# Fitting a nanobody to a charged helical face of ISCU

The target is the iron-sulfur cluster assembly enzyme ISCU, and the site is a largely helical surface where lysines, glutamates and amides surround a few hydrophobic side chains. Polar groups like these are already well served by water, so a binder has to repay the cost of burying them while also fitting the nonpolar patches between them. All structures and binding outcomes here are computed, and none is measured.

Target sequence: VIEHYESPRNVGSLDKNDDNVGTGIVGAPACGDVMKLQVKVDENGRIIDAKFKTFGCASAIASSSLATEWVKGKMVNEAGAIKNQQIADELKLPPVKLHCSMLAEDAIQAALNDLKTKQKKKSTPK

Starting nanobody: QVKLEESGGGLVQAGGSLRLSCAASGSTSSIFDMGWFRQAPGKEREFVADIQLGRGRTYYADSVKGRFTIYRDNYKNTVYLQMNSLKPEDTAVYYCNAWDTGGLKVYWGQGTQVTVSS

Here is the predicted structure of the unmutated complex.
């Protein structure tokens, strides 16, 4: 828990052009936070890698770090069920920082939507 | 295996409305979302709308925002596309699809024709 504030995990990037990588970029204009979260899936729909880059406060970075750790190893539908309240509870976010957990949830959802779009395009005939 | 059955297509005058339905049957427990693409003659199949079955999040193509509404029923394995203010450029075969994340597979329906006359 505390290590997500001090030593964030999964900082980096994945190839956004890989059909098996989903990329979510979301922002919170009120605080200036921008979060990029990426997931990579195997052929069975299991998330085998996750990376983030976040520009924002320590709580936003910690939320990104936890989110990427939690989605690794999950099936897409399990990752899609993660709620901001779970992130906020795990990190003990104060009320003024709850938007950081909401941003992390939104980033997961955006990444899964990007993956879905790529999968549907791959399956359509030209 | 998942089977998708579309219904509700037809001929309608410009400005009119239609509601498309898509029912999913078979091994449906891991379907993450369902949605619609359309294909006009001589064009590539294009995204129209989809809905995430668990959370209810919806996504729309810019060309249909404000006119089309996607929603699901209580069984969550049937989705509807309410198409209002139809235009001749909406004329296309509309294909239902489902994204099954248990095997990372996309299922497609056989399509239903929508024709909007001027």
């Amino acid at each position: 828990v505390i290590e997500h504030y001090e030593s964030p995990r999964n900082v980096g990037s994945l190839d956004k052009n890989d059909d098996n990588v989903g990329t979510g970029i979301v922002g919170a204009p009120a605080c200036g936070d921008v979060m990029k979260l990426q997931v990579k899936v195997d052929e069975n729909g299991r998330i085998i890698d996750a990376k983030f880059k976040t520009f924002g406060c320590a709580s936003a970075i910690a939320s990104s770090s936890l989110a990427t750790e939690w989605v690794k190893g999950k099936m897409v539908n399990e990752a899609g069920a993660i709620k901001n309240q779970q992130i906020a509870d795990e990190l003990k976010l104060p009320p003024v920082k709850l938007h950081c957990s909401m941003l992390a949830e939104d980033a997961i959802q955006a990444a899964l939507n990007d993956l879905k779009t790529k999968q549907k395009k791959k399956s359509t005939p030209k | 295996q998942v089977k998708l059955e579309e219904s509700g297509g037809g001929l309608v005058q410009a400005g009119g409305s239609l509601r498309l339905s898509c029912a999913a049957s078979g091994s449906t427990s891991s379907i993450f979302d369902m949605g619609w693409f359309r294909q006009a003659p001589g064009k590539e199949r294009e995204f129209v709308a989809d809905i995430q079955l668990g959370r209810g999040r919806t996504y729309y193509a810019d060309s249909v925002k404000g006119r089309f509404t996607i929603y699901r029923d209580n069984y969550k394995n049937t989705v509807y596309l309410q198409m209002n203010s139809l235009k001749p450029e909406d004329t296309a075969v509309y294909y239902c699809n489902a994204w099954d994340t248990g095997g990372l597979k996309v299922y497609w329906g056989q399509g239903t024709q929508v024709t909007v006359s001027s």

Residues are numbered sequentially along each chain, without an antibody numbering scheme. Edits always belong to the binder, and each candidate is built on the best design so far.

## 1. Asn97Gln

The predicted affinity with Asn97Gln falls far below that of the starting design. Asn97, in CDR3, lies against the target's Lys120 and hydrogen-bonds to it. Glutamine keeps the amide but adds a methylene, and the complex no longer has a reliable pose. The extra length may misplace the amide, and the edit is dropped.

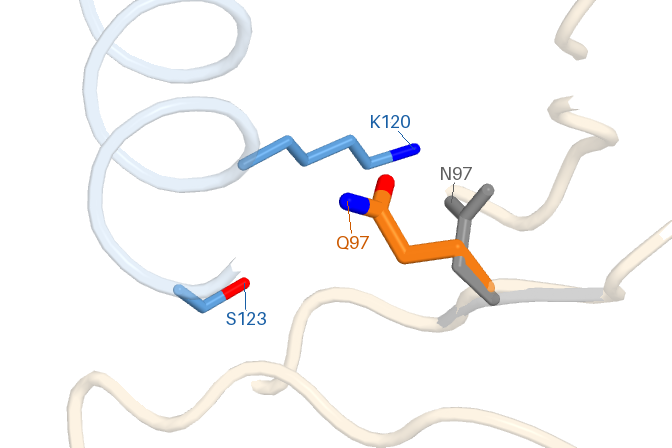
Asn97Gln laid onto the earlier pose near Lys120 and Ser123, with the old side chain gray, the new one orange and target residues blue. Dashes in these pictures mark polar contacts in a single prediction; a bond that most other predictions lack is treated as absent in the text.

## 2. Gly54Val + Thr101Ser

Gly54Val + Thr101Ser is predicted to outperform the best design so far. In CDR2, Gly54 has no lasting contact, whereas valine rests against the target's Asn77 and Ala81. In CDR3, serine keeps threonine's contact with the target's Val76 and adds a hydrogen bond to Asn77. The binder's Ser30 backbone also bonds to Asn77, and its Phe32 reaches the target's Leu112.

A closer fit around Asn77 plausibly explains the gain, though neither edit can claim it alone. Both are carried forward.

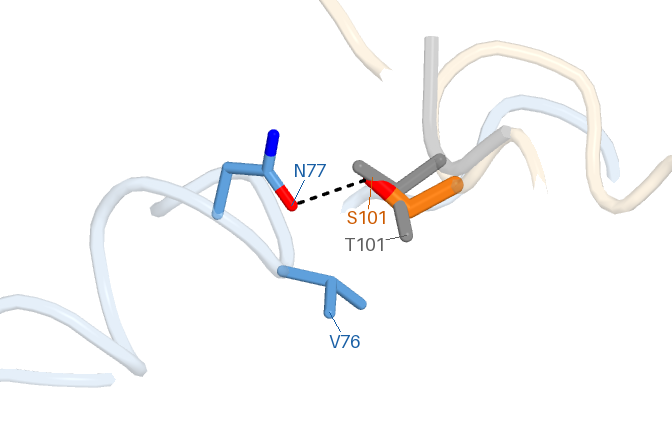
Thr101Ser beside the target's Val76 and Asn77.

## 3. Arg55His

After Arg55His, the binder is expected to hold the target much more loosely than the best design so far does. Arg55, in CDR2, forms a salt bridge with the target's Glu105 and a hydrogen bond to its Ile82 backbone. Histidine gives up the salt bridge but hydrogen-bonds to Glu105 and the Gly80 and Ile82 backbones, and touches Lys83 and Gln109. The binder's Leu104 loses the target's Glu43. These contacts do not explain so large a loss, and Arg55 stays.

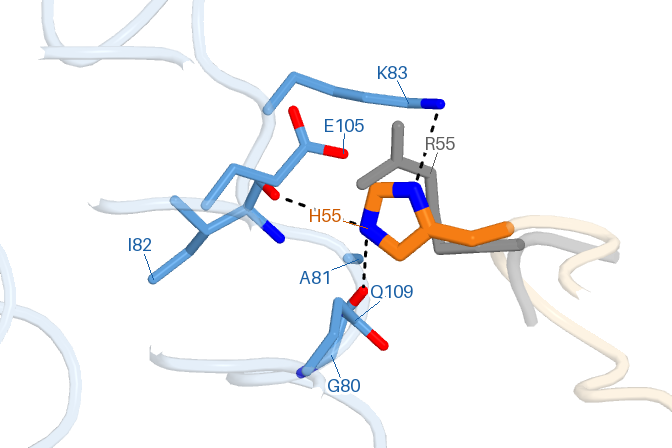
Arg55His among the target's Gly80, Ile82, Lys83, Glu105 and Gln109.

## 4. Gln52Asn + Gly103Ala

The main point about Gln52Asn + Gly103Ala is that it weakens the predicted interaction. Gln52, in CDR2, hydrogen-bonds to the target's Gln109, which the shorter asparagine only grazes. In CDR3, Gly103 brushes the target's Glu43 and Asn44, and alanine brushes just Glu43. The binder's Val54 also loses the target's Asn77. The missing hydrogen bond is the likelier cause, and neither edit is kept.

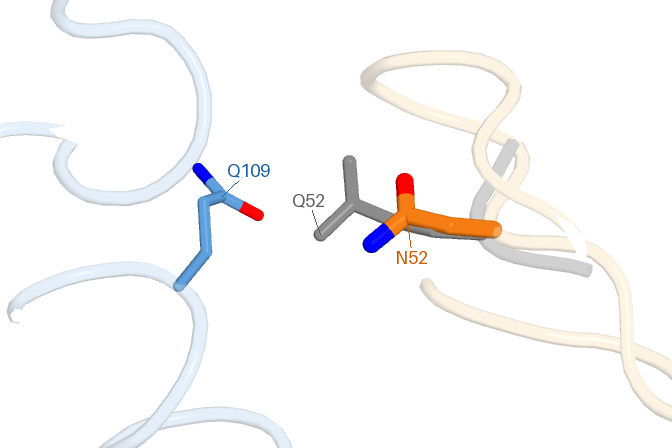
Gln52Asn beside the target's Gln109.

## 5. Arg55Gly + Gly103Ala

The computed affinity with Arg55Gly + Gly103Ala roughly equals that of the best design so far. Glycine abandons arginine's bonds to the target's Ile82 and Glu105, while Ala103 hardly meets its Glu43. The binder's framework Trp108 gains a hydrogen bond to the target's Ser123 backbone.

The Arg55 salt bridge thus looks dispensable, so histidine's problem may be the burial of a polar ring in a poorly suited spot. Neither edit is adopted.

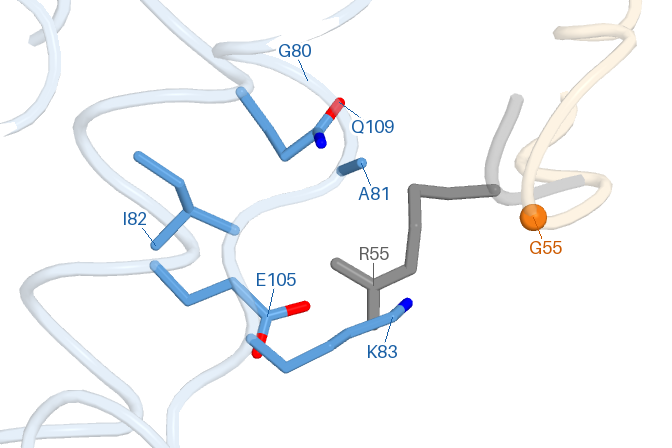
Arg55Gly near the target's Ile82, Lys83, Glu105 and Gln109.

## 6. Gly102Asp + Leu104Phe

Gly102Asp + Leu104Phe is predicted to underperform the best design so far by a wide margin. In CDR3, Gly102 skims the target's Asn44 and Met75, and Leu104 lies against its Val41, Glu43 and Gly45. The variant has no dependable pose. Aspartate brings charge toward an acidic target loop and phenylalanine adds bulk, so either could be responsible. Both are discarded.

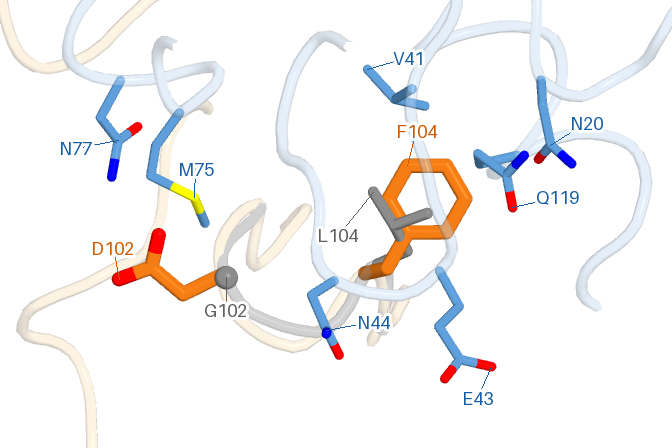
Leu104Phe and Gly102Asp near the target's Val41, Glu43, Asn44 and Met75.

## 7. Gly103Ala

After Gly103Ala, the modelled binder grips about as tightly as the best design so far. The new methyl scarcely reaches the target's Glu43, and the binder's Ser30 loses its backbone bond to the target's Asn77 at no evident cost. This neutral result points to Gln52Asn as the liability in candidate 4. Gly103 stays.

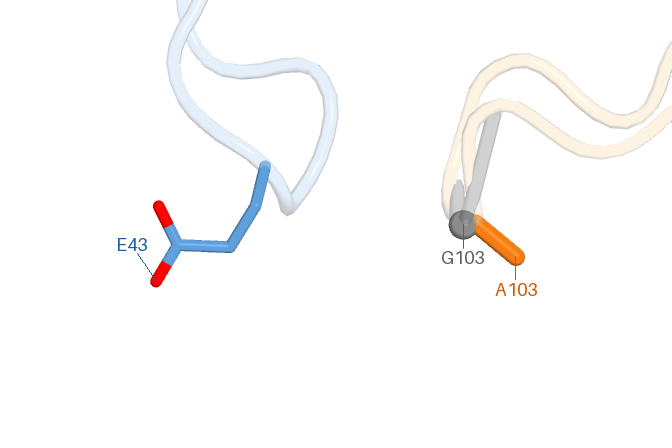
Gly103Ala beside the target's Glu43.

## 8. Asn97Gln + Gly102Met

What matters about Asn97Gln + Gly102Met is that it greatly weakens predicted binding. The edits alter the binder's hydrogen-bonding partner for the target's Lys120 and put a long side chain where glycine skirts its Asn44 and Met75. No trustworthy pose emerges. Asn97Gln does this by itself, so methionine's effect cannot be read, and neither edit is kept.

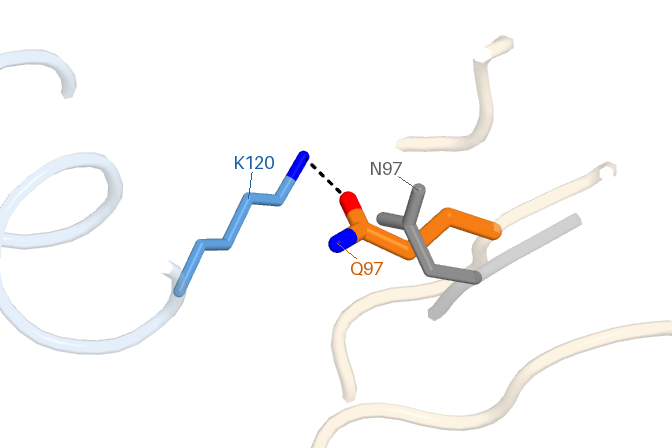
Asn97Gln beside the target's Lys120.

## 9. Val54Ser + Ser101Leu

The expected affinity with Val54Ser + Ser101Leu trails far behind that of the best design so far. Serine replaces the nonpolar surface that meets the target's Asn77 and Ala81, while leucine removes the hydroxyl that bonds to Asn77 and adds bulk by its Val76. The pose becomes uncertain, perhaps because both supports around Asn77 change together. Val54 and Ser101 remain.

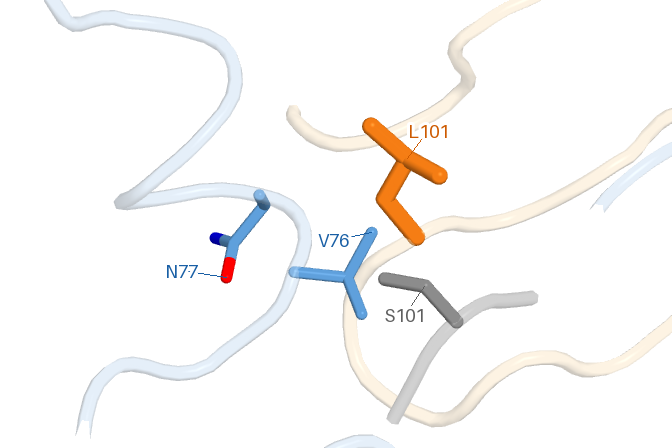
Ser101Leu beside the target's Val76 and Asn77.

## 10. Gln52Trp + Val106Phe

Against the best design so far, Gln52Trp + Val106Phe is predicted to do far worse. Gln52 supplies the hydrogen bond to the target's Gln109, and Val106, in CDR3, nestles against its Gln119, Lys120 and Ser123. With large rings at both positions, no convincing pose is found. Crowding at either site is plausible, and both edits are dropped.

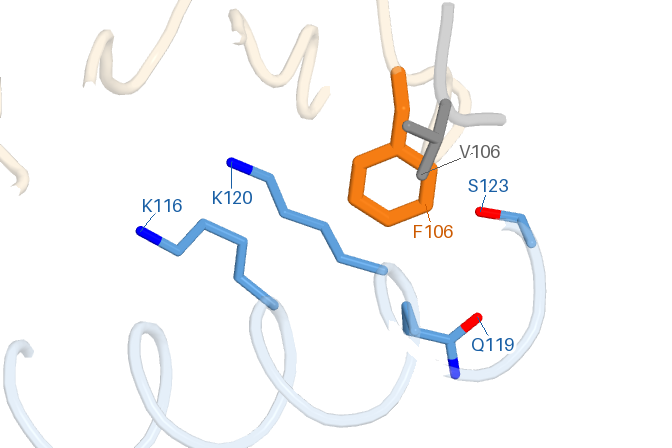
Val106Phe near the target's Lys116, Gln119, Lys120 and Ser123.

## 11. Phe32Ile

After Phe32Ile, the predicted hold on the target is far looser than that of the best design so far. Phe32, in CDR1, spans the target's Val76, Asn77 and Leu112, but isoleucine reaches only Asn77. The binder's Ser30 and Val54 both lose Asn77, its Arg55 nears the like-charged Lys83 of the target, and framework contacts shift along the target's tail. The ring appears to seat this whole region in a way the shorter, branched chain cannot. Phe32 stays.

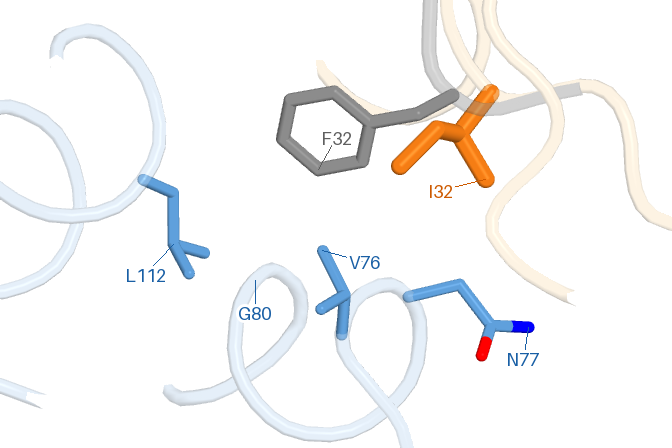
Phe32Ile among the target's Val76, Asn77, Gly80 and Leu112.

## 12. Asp33Glu + Trp99Gln

The key fact about Asp33Glu + Trp99Gln is that it sharply weakens the modelled interaction. Asp33, in CDR1, forms salt bridges with the target's Lys116 and Lys120. Trp99, in CDR3, covers its Val76, Leu115, Lys116 and Gln119. The variant cannot be placed with confidence, which could reflect an overlong acid, the loss of aromatic surface, or both. Neither edit is kept.

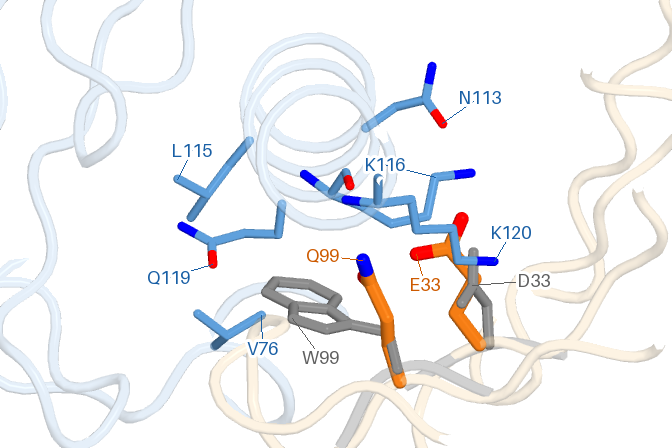
Trp99Gln and Asp33Glu laid onto the earlier pose near the target's Val76, Leu115, Lys116, Gln119 and Lys120.

## 13. Phe32Leu + Leu104Tyr

The predicted affinity with Phe32Leu + Leu104Tyr is well below that of the best design so far, a large loss. Leu32 keeps none of phenylalanine's contacts. Tyr104 retains the target's Val41 and Gly45 and trades Glu43 for Asn44, Val76 and Gln119, with a backbone hydrogen bond to the last. Meanwhile the binder's Ser30 and Val54 lose the target's Asn77, and its Gln52 loses Gln109.

The resemblance to Phe32Ile suggests that the missing ring matters, although tyrosine may contribute. Both edits are dropped.

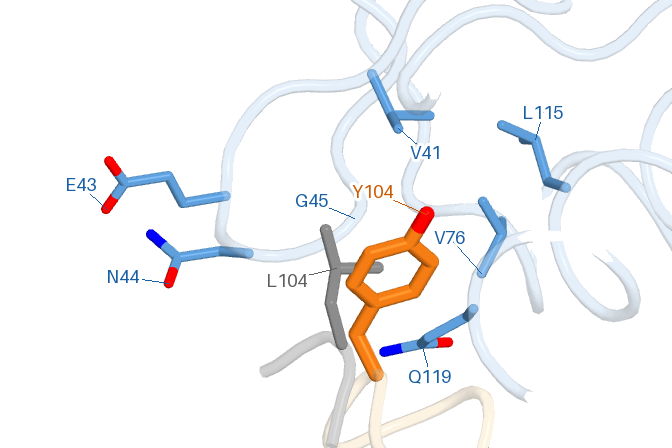
Leu104Tyr among the target's Val41, Glu43, Asn44, Gly45, Val76 and Gln119.

## 14. Trp99Phe

Trp99Phe is predicted to outperform the best design so far. The smaller ring keeps the target's Lys116 and Gln119 but releases Val76 and Leu115. Elsewhere, the binder's Ile31 backbone bonds to the target's Asn77, and its Val54 and Arg55 meet the target's Gly80 and Lys83, respectively. Phenylalanine may let the neighboring loops settle closer while preserving the aromatic face that glutamine lacks. The edit is carried forward.

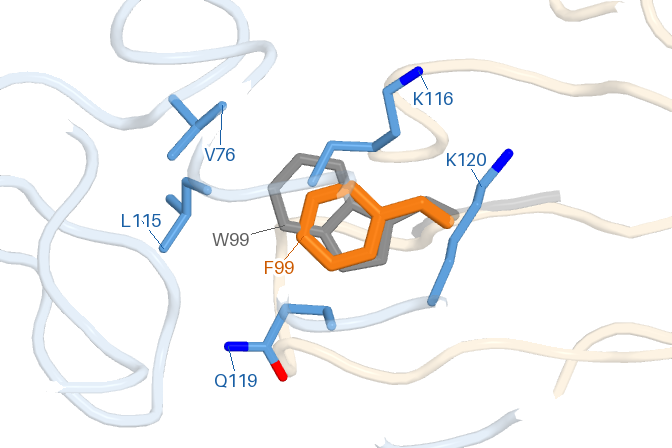
Trp99Phe near the target's Val76, Leu115, Lys116, Gln119 and Lys120.

## 15. Arg57Ser + Tyr59Phe

After Arg57Ser + Tyr59Phe, the binder is expected to hold on more loosely than the best design so far. In CDR2, Arg57 pairs with the target's Glu105 and Asp106 and leans on its Gln109. Serine loses all of these, although the binder's Arg55 now lies against Glu105 and Gln109. Phe59 keeps tyrosine's contact with the target's Asn113. The vacancy at position 57 is the more visible cause, but the edits are not separated, and neither is kept.

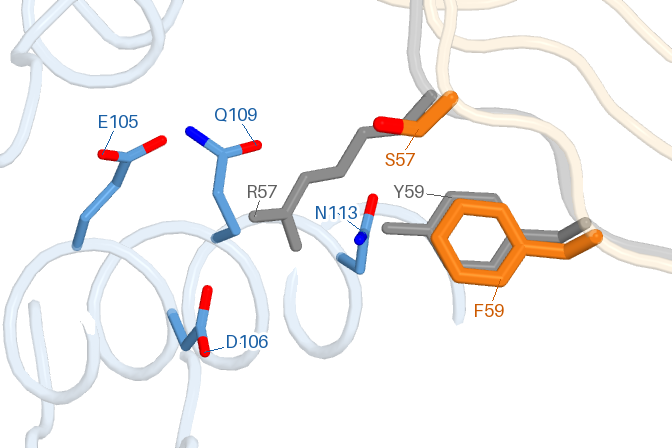
Arg57Ser and Tyr59Phe near the target's Glu105, Asp106, Gln109 and Asn113.

## 16. Phe32Asn + Gly102Ser

The notable thing about Phe32Asn + Gly102Ser is that it severely weakens predicted binding. Asparagine replaces a ring that now touches the target's Val76, Asn77, Leu112 and Lys116. Serine adds a side chain where glycine passes its Glu43 to Gly45 loop and Met75. No reliable pose results, either edit could be the cause, and both are discarded.

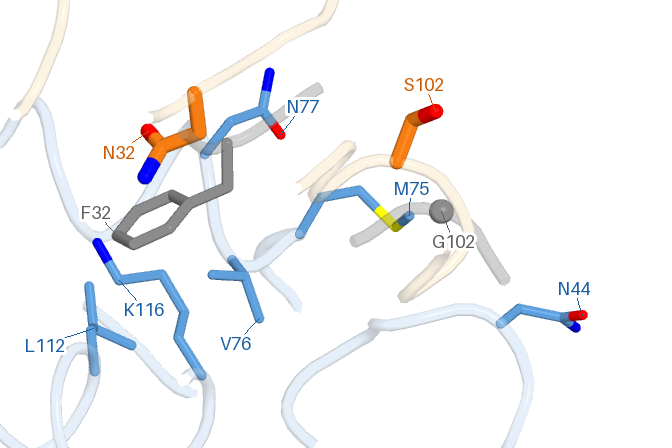
Phe32Asn and Gly102Ser near the target's Asn44, Met75, Val76, Asn77, Leu112 and Lys116.

## 17. Asp33Ser + Arg57Ile

The computed affinity with Asp33Ser + Arg57Ile exceeds that of the best design so far. Ser33 gives up aspartate's salt bridges, yet still touches the target's Lys116 and hydrogen-bonds to Lys120. The binder's Asp50 already pairs with both lysines and now also rests against Lys116. Ile57 loses the salt bridges to the target's Glu105 and Asp106 but, unlike serine, keeps contact with Gln109. The binder's Arg55 comes near the target's like-charged Lys83.

The lost ion pairs may not have repaid their desolvation, and covering Gln109 may matter more than charge. The edits share the credit and are carried forward together.

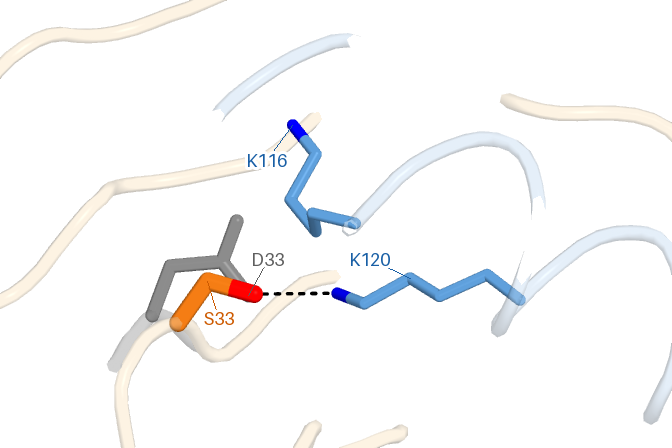
Asp33Ser beside the target's Lys116 and Lys120.

## 18. Gly102Ser

Gly102Ser is predicted to fall far short of the best design so far. Glycine lightly touches the target's Glu43, Asn44, Gly45 and Met75, whereas serine brushes only Asn44. The binder's Ile31 loses its bond to the target's Asn77, and its Leu104 loses Glu43.

Such faint local contacts hardly explain the loss, so CDR3 may need a backbone shape or close approach that only glycine allows. That would also fit the aspartate and methionine variants. Gly102 stays.

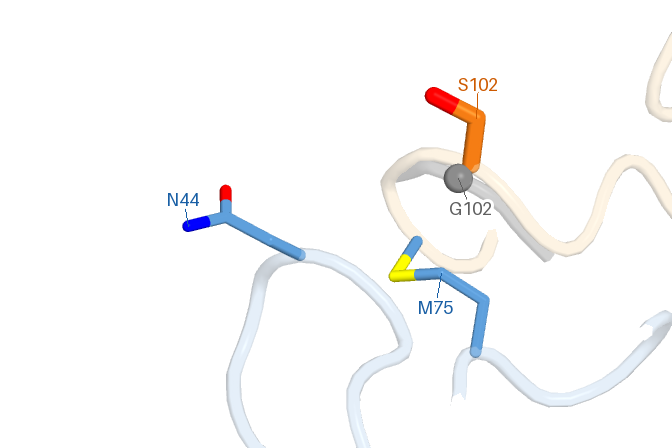
Gly102Ser beside the target's Asn44 and Met75.

## The best design and what ISCU favors

The best design is candidate 17, which carries Asp33Ser + Gly54Val + Arg57Ile + Trp99Phe + Thr101Ser. It is predicted to bind far better than the starting nanobody, with a confidently modelled interface.

Final sequence: QVKLEESGGGLVQAGGSLRLSCAASGSTSSIFSMGWFRQAPGKEREFVADIQLVRGITYYADSVKGRFTIYRDNYKNTVYLQMNSLKPEDTAVYYCNAFDSGGLKVYWGQGTQVTVSS

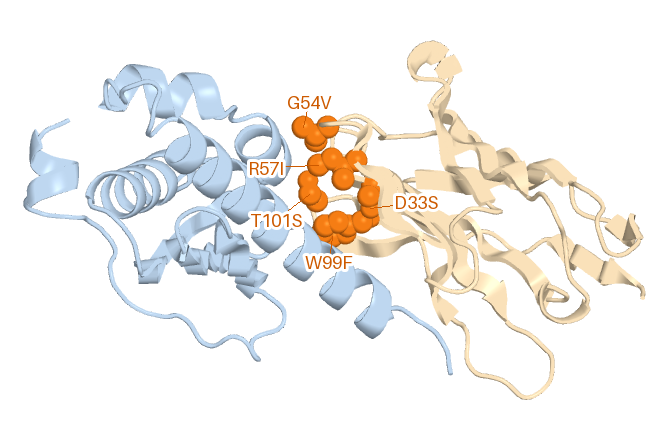
The whole final complex, with the target pale blue, the binder pale orange and side chains that differ from the start as orange spheres.

The predictions favor a close fit around the target's Val76, Asn77 and Leu112. The binder achieves it with an aromatic ring at position 32, supported by a compact hydrophobe at 54 and a small hydroxyl at 101.

At the target's Lys116 and Lys120, the favored binder has Asp50 to supply the charge, short polar side chains at 33 and 97, and phenylalanine rather than tryptophan at 99. The target's Gln109 appears to want glutamine's reach at binder position 52 and a side chain long enough to cover it at 57. Salt bridges to the target's Glu105 and Asp106 look optional.

The predictions argue against replacing the binder's Gly102, lengthening Asn97, removing the Phe32 ring or placing histidine at 55. They also lean toward keeping aliphatic side chains at 104 and 106, though rings there appear only alongside other edits. Overall, they favor side chains of the right size over added bulk or additional ion pairs.